The target is an archaeal L-2-amino-thiazoline-4-carboxylic acid hydrolase, or possibly one domain of it: MTDLTDGERAEYFRRSYTAVDGLWFMKVEEMRGFEEALEADRRVWSVLPKIQARTLRTMLKADEGIEGLARCISAKHSAEGFDFEAEMDEDGRLLRLIISKCPWHELLVRSGREPLSERVGTTICNAEYAAWAAEFEGGDLKISFSLKSQICKGDQVCTFCFEESEAPRDP

The starting design is a 72-residue minibinder: SGEDALKLVIAEAMLMQKILFPALDWKLHDSGNGLSDEQIDKIVEDTVLKVFQVFIKKYFKVKKKVEEEEKS

The site is almost entirely helical. Binder helix 1 runs past target Ala10, Phe13, Tyr17 and Trp24, while binder helix 2 lies along target Ile51, Arg54, Thr55, Thr58 and Met59. Charged target residues, including Asp21 and Arg32, dot this partly hydrophobic surface.

The structures and binding effects described here may be plausible, but all are computed rather than measured. Each variant makes substitutions in the current lead, which at first is the starting design.

## Tyr59Met

With Tyr59Met, predicted binding is weaker. In the current lead, binder Tyr59 sits on helix 2 and rests against target Met59. A flexible methionine may be a poor substitute for that broad ring, but the variant cannot be placed reliably on the target, so its contacts are unknown. Tyrosine stays.

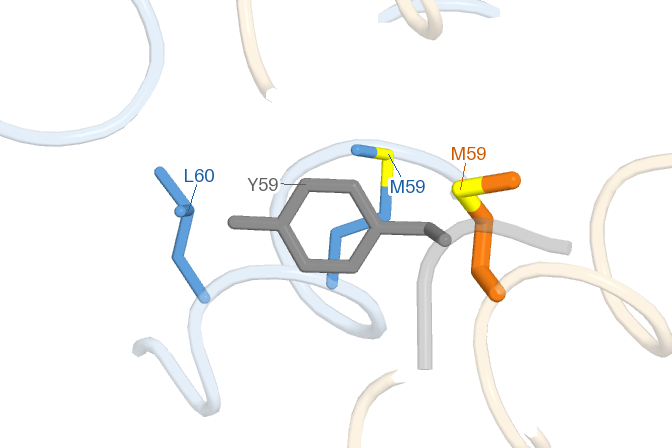
Tyr59Met beside target Met59 and Leu60, with the old side chain in gray, the new one in orange and target residues in blue. These views use one predicted model apiece and draw its polar contacts as dashes; the text counts only contacts that most of the models share.

## Glu12Met

Glu12Met weakens predicted binding and is dropped. Binder Glu12, on helix 1, lies against target Phe13, which might seem a good neighbour for methionine. No dependable structure of the new complex emerges to explain the result. One possibility is that the charge is useful at this position.

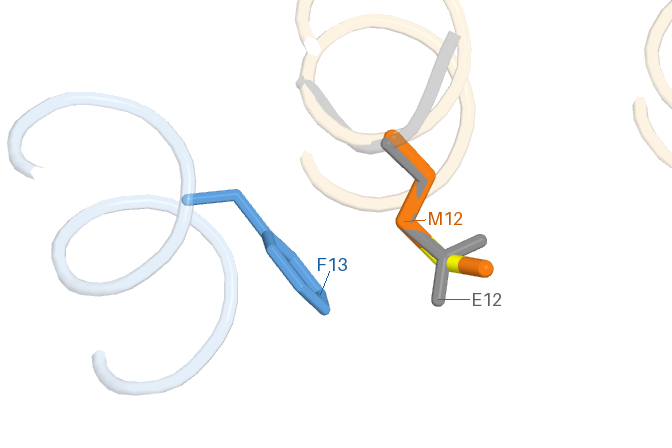
Glu12Met next to target Phe13.

## Ala5Lys + Ile56Tyr + Phe60Thr

Predicted binding is far weaker with Ala5Lys + Ile56Tyr + Phe60Thr. Binder Ala5 only grazes target Asp6, but binder Ile56 and Phe60 together cover target Thr55, Thr58, Met59 and Lys61. Changing both may disrupt the hydrophobic packing at this end of helix 2. The variant's placement is uncertain, however, and no single substitution can be blamed. None is kept.

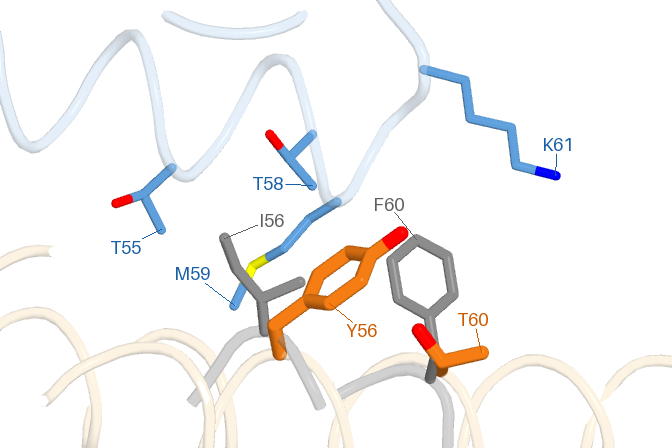
Ile56Tyr and Phe60Thr with target Thr55, Thr58, Met59 and Lys61.

## Glu45Asn

Glu45Asn gives weaker predicted binding. From helix 2, binder Glu45 forms salt bridges with target Lys50 and Arg54. Asparagine is shorter and neutral, so losing that attraction is a likely cause, although the new complex is too uncertain to confirm it. The current lead keeps its glutamate.

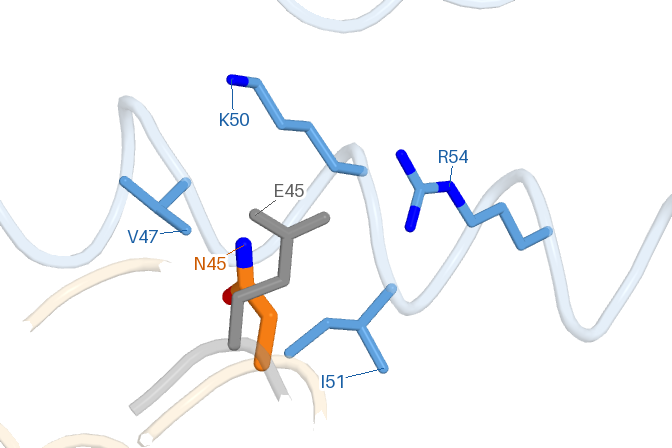
Glu45Asn among target Val47, Lys50, Ile51 and Arg54.

## Ala5Lys + Lys7Phe + Glu12Leu

The combination Ala5Lys + Lys7Phe + Glu12Leu is predicted to bind more weakly and is set aside. Binder Ala5 and Lys7 make only glancing contact, the latter with target Ala10, Ser78 and Ala79. Binder Glu12 again gives way to a hydrophobic residue beside target Phe13. That fits a role for its charge, but with three substitutions and no reliable structure, the cause remains open.

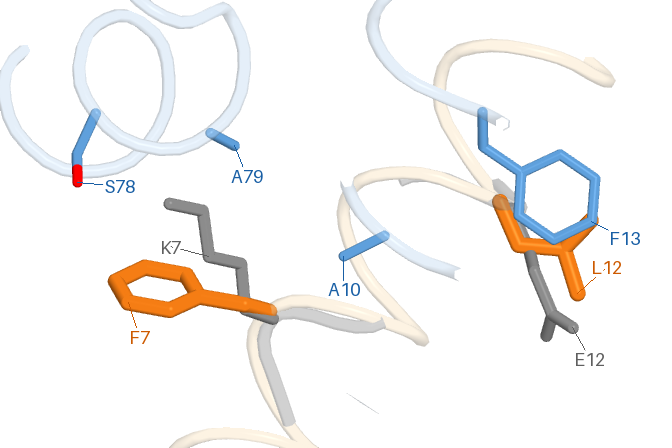
Lys7Phe and Glu12Leu with target Ala10, Phe13, Ser78 and Ala79.

## Ile56Tyr

On its own, Ile56Tyr leaves predicted binding about the same. The isoleucine touches target Thr55, Thr58 and Met59, whereas the tyrosine keeps only Thr58. Elsewhere, binder Ile10 gains contact with target Ala79, perhaps compensating. This suggests that the large loss in the earlier combination involves Ala5Lys, Phe60Thr or an interplay among the substitutions. The starting design remains the current lead.

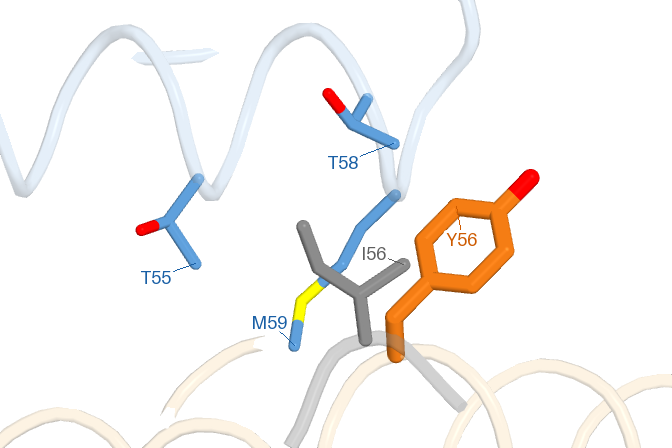
Ile56Tyr beside target Thr55, Thr58 and Met59.

## Gln17Phe + His29Asp + Tyr59Trp

Gln17Phe + His29Asp + Tyr59Trp makes predicted binding much weaker, and all three are discarded. Binder Gln17 leans on target Ile51 and hydrogen bonds to target Thr55, a bond that a phenylalanine side chain cannot make. The other substitutions put an acid near target Arg43 and a larger ring near target Met59. Lost hydrogen bonding or crowding could be responsible, but there is no trustworthy bound structure to inspect.

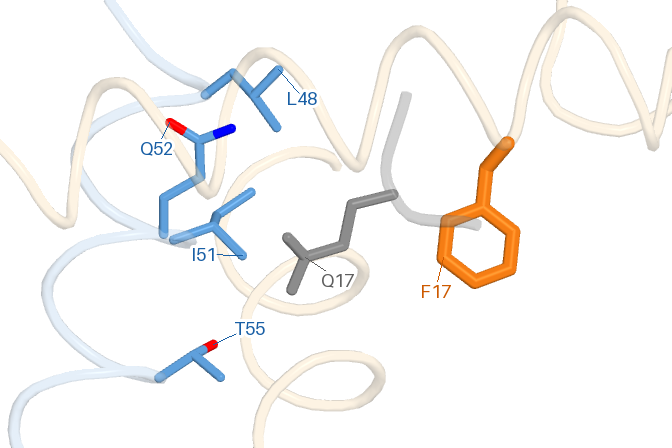
Gln17Phe, with the variant laid onto the earlier design's pose, among target Leu48, Ile51, Gln52 and Thr55.

## Phe21Thr

Predicted binding is far stronger with Phe21Thr, which becomes the current lead. Binder Phe21, on helix 1, contacts target Val44, Val47, Leu48 and Ile51, while the smaller threonine touches only Leu48. On helix 2, binder Val44 now meets target Val47, and binder Ile56 leaves target Thr55.

These contacts alone do not explain so large a gain. Possibly the ring is too bulky for its space, and removing it lets the two helices settle more comfortably.

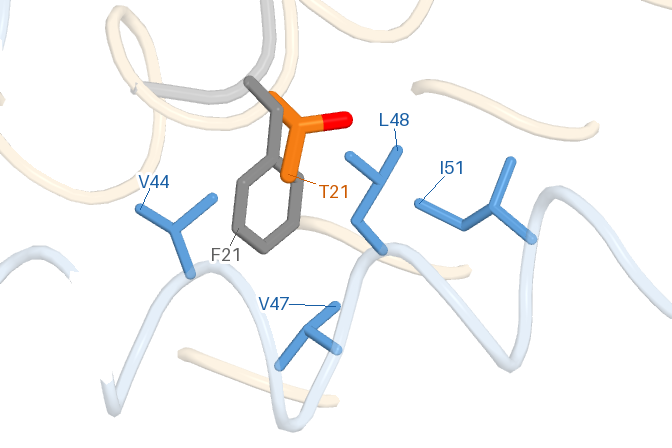
Phe21Thr facing target Val44, Val47, Leu48 and Ile51.

## Tyr59Leu

Tyr59Leu weakens predicted binding relative to the new lead. Leucine still touches target Met59, and binder Ile10 joins it there, but binder Ile56 loses target Thr58 and binder Phe60 loses target Lys61. Together with the methionine result, this suggests that hydrophobicity alone is not enough and that tyrosine's shape helps seat its neighbours. Tyrosine is retained.

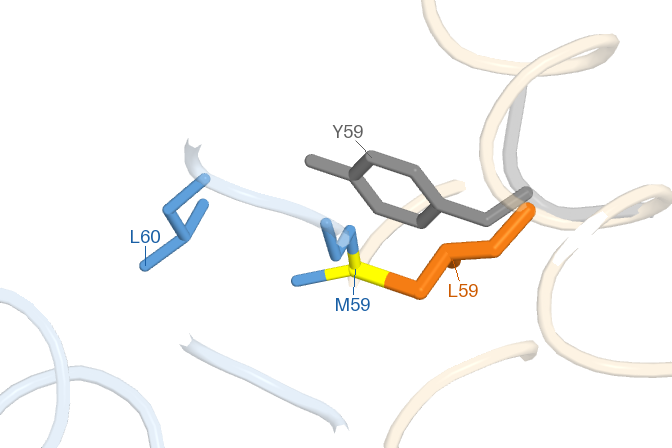
Tyr59Leu beside target Met59 and Leu60.

## His29Trp

His29Trp makes little difference to predicted binding. In the current lead, binder His29 lies against target Arg43 and hydrogen bonds to it. Tryptophan gives up the bond and spreads across target Glu39, Ala40 and Arg43. Binder Trp26 also reaches target Ala40, while binder Ile56 loses target Met59. The wider coverage seems only to offset the losses, and histidine stays.

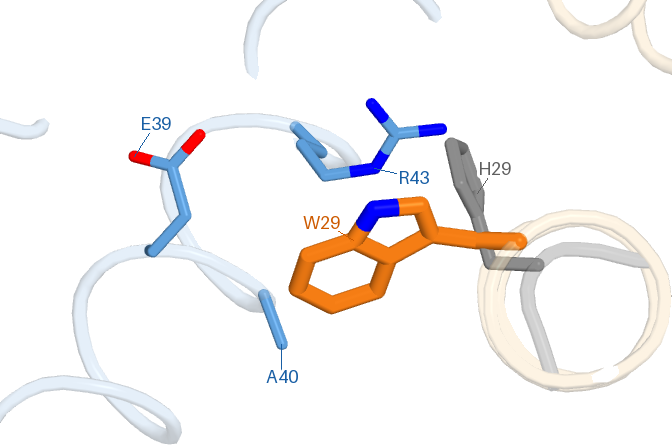
His29Trp with target Glu39, Ala40 and Arg43.

## Asp25Glu + His29Asn + Tyr59Asp

With Asp25Glu + His29Asn + Tyr59Asp, predicted binding is weaker, so the current lead stands. Binder Glu25 reaches target Val44, which the aspartate only brushes, and binder Asn29 preserves the hydrogen bond to target Arg43. Binder Asp59, however, has no lasting contact with the target, and its neighbours lose target Thr58 and Lys61 just as they do with leucine. That makes the missing tyrosine a reasonable suspect, though this variant does not isolate it.

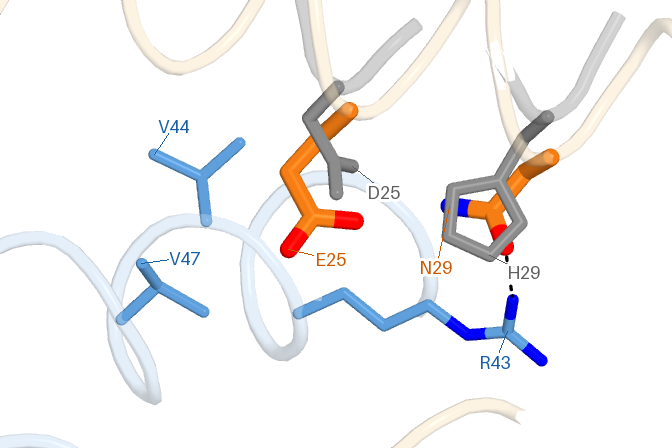
Asp25Glu and His29Asn near target Arg43, Val44 and Val47.

## Pro22Val

Predicted binding holds steady with Pro22Val. Both side chains sit on helix 1 against target Trp24 and Val44, as might be expected of two compact, nonpolar residues. Binder Ile19 loses target Val20, and binder Ile56 loses target Met59. Proline often strains a helix, but replacing it brings no evident benefit here, and it is kept.

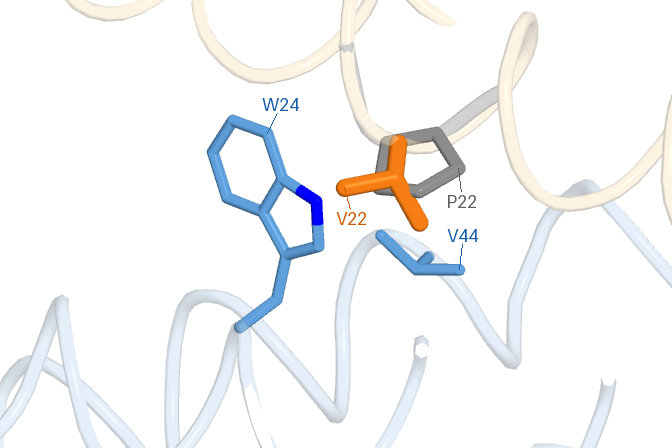
Pro22Val beside target Trp24 and Val44.

## Pro22Lys

Pro22Lys leaves predicted binding essentially unchanged. Lysine maintains contact with target Trp24 and Val44 and adds salt bridges to target Asp21 and Asp41. Binder Lys18 gains a hydrogen bond to the backbone of target Tyr17, while binder Ile19 again loses target Val20. The cost of immobilising a lysine and stripping away its water may cancel the new attractions. The substitution is not carried forward.

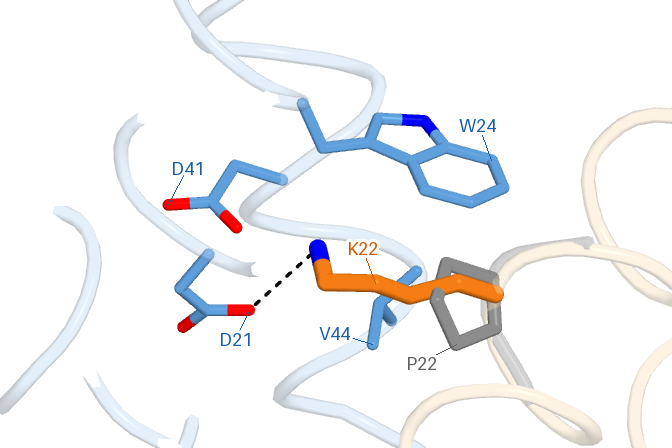
Pro22Lys among target Asp21, Trp24, Asp41 and Val44.

## Leu8Ala + Asp25Glu + Asp30Glu

Leu8Ala + Asp25Glu + Asp30Glu strengthens predicted binding, and all three enter the current lead. At binder position 8, alanine keeps the leucine's contacts with target Arg9 and Ala10 but gives up Asp6 and Phe13, which binder Ala5 and Ala11 respectively pick up. Binder Glu25 now rests on target Val47, and binder Glu30 preserves the salt bridge to target Arg32.

A smaller side chain may ease the fit of helix 1, and longer acids may reach the target more easily. Glutamate also favors helices more than aspartate does. The credit belongs to the set as a whole.

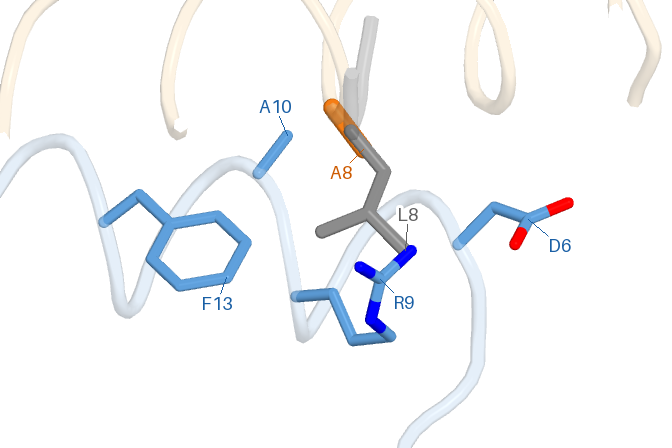
Leu8Ala with target Asp6, Arg9, Ala10 and Phe13.

## Gln17Glu

Gln17Glu has no clear effect on predicted binding. Glutamate has nearly the same shape as glutamine, and it retains both the contact with target Ile51 and the hydrogen bond to target Thr55. Shape and hydrogen bonding therefore seem to matter more here than charge. The current lead keeps glutamine.

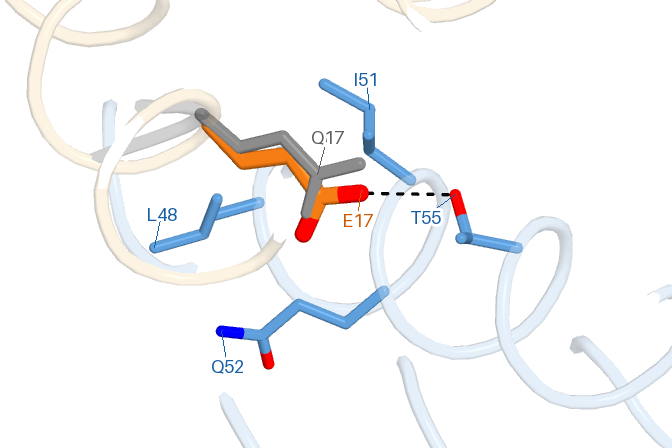
Gln17Glu among target Leu48, Ile51, Gln52 and Thr55.

## Ala11Tyr

Predicted binding is about level with Ala11Tyr. Binder Ala11 touches only target Phe13, whereas tyrosine also reaches target Ala10, Arg14, Ser78 and Ala79 and hydrogen bonds to the Ser78 backbone. Nearby, binder Ile10 loses target Leu56, and binder Met14 trades target Glu80 for Gln52. Making room for the ring may cost as much as it gains, and alanine stays.

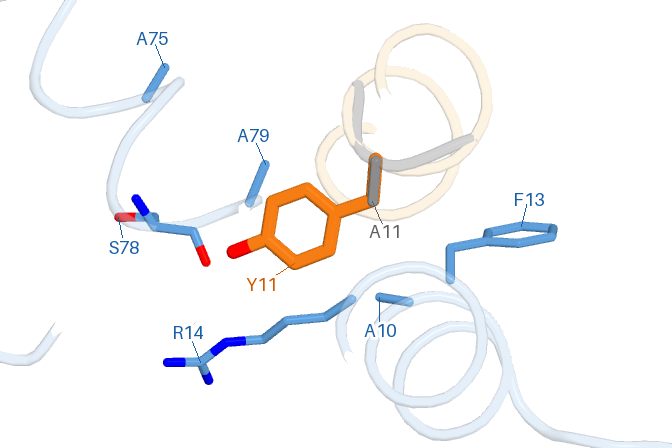
Ala11Tyr with target Ala10, Phe13, Arg14, Ala75, Ser78 and Ala79.

## Phe52Ser

Phe52Ser gives stronger predicted binding and joins the current lead. Binder Phe52, on helix 2, has no persistent contact with the target, and serine only skims target Ile51 and Thr55. Binder Glu45 also stops packing against target Lys50. The contacts do not account for the gain, though shedding a bulky ring may let the surrounding interface fit better.

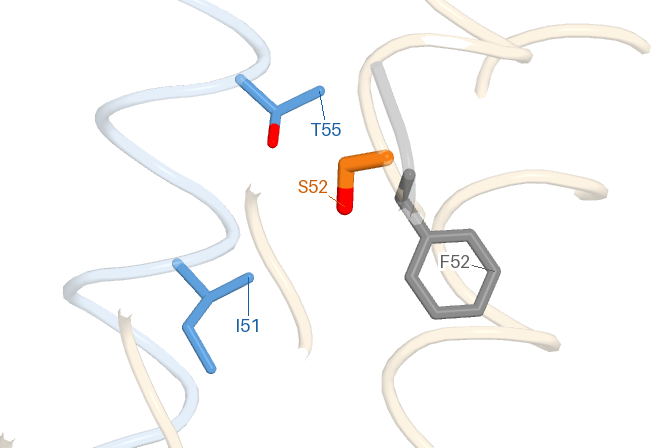
Phe52Ser near target Ile51 and Thr55.

## What this target wants from a binder

The best design overall carries Leu8Ala + Phe21Thr + Asp25Glu + Asp30Glu + Phe52Ser, and its predicted binding is far stronger than that of the starting design.

Its sequence is: SGEDALKAVIAEAMLMQKILTPALEWKLHESGNGLSDEQIDKIVEDTVLKVSQVFIKKYFKVKKKVEEEEKS

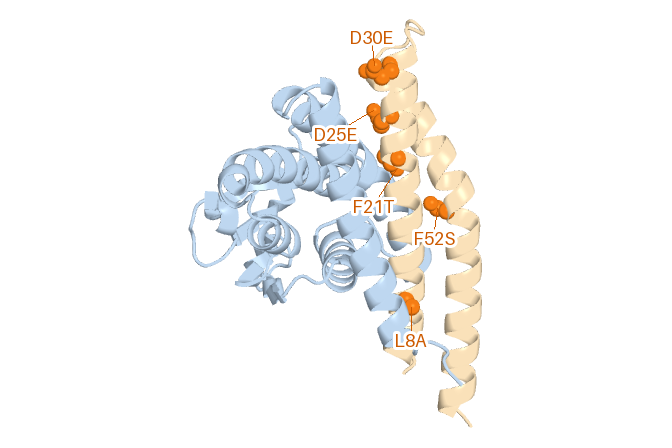
The whole final complex, with the target in pale blue, the binder in pale orange and side chains that differ from the start as orange spheres.

The predictions favor a binder whose first helix combines hydrophobic packing with well-placed charges. Binder Met14 and Leu15 meet target Tyr17, binder Trp26 lies against target Trp24, and binder Lys18 pairs with target Asp21. These positions are never varied, so their importance is inferred from the modelled structure alone. Glutamate suits binder position 12, where it ends up paired with target Arg9, and an acid at position 30 complements target Arg32. At binder position 17, either glutamine or glutamate supplies the hydrogen bond to target Thr55.

On helix 2, the predictions favor binder Glu45 opposite target Arg54, and binder Tyr59 on target Met59, with binder Ile56 and Phe60 providing hydrophobic cover alongside. Small polar residues do better than phenylalanine at binder positions 21 and 52. Alanine at 8 and glutamates at 25 and 30 are favored as a group.

The predictions argue against neutralising binder Glu12 or Glu45, and against replacing binder Tyr59 with methionine or leucine. They also give no reason to add bulk simply to touch more of the target: larger side chains at binder positions 11, 22 and 29 make extra contacts without strengthening predicted binding.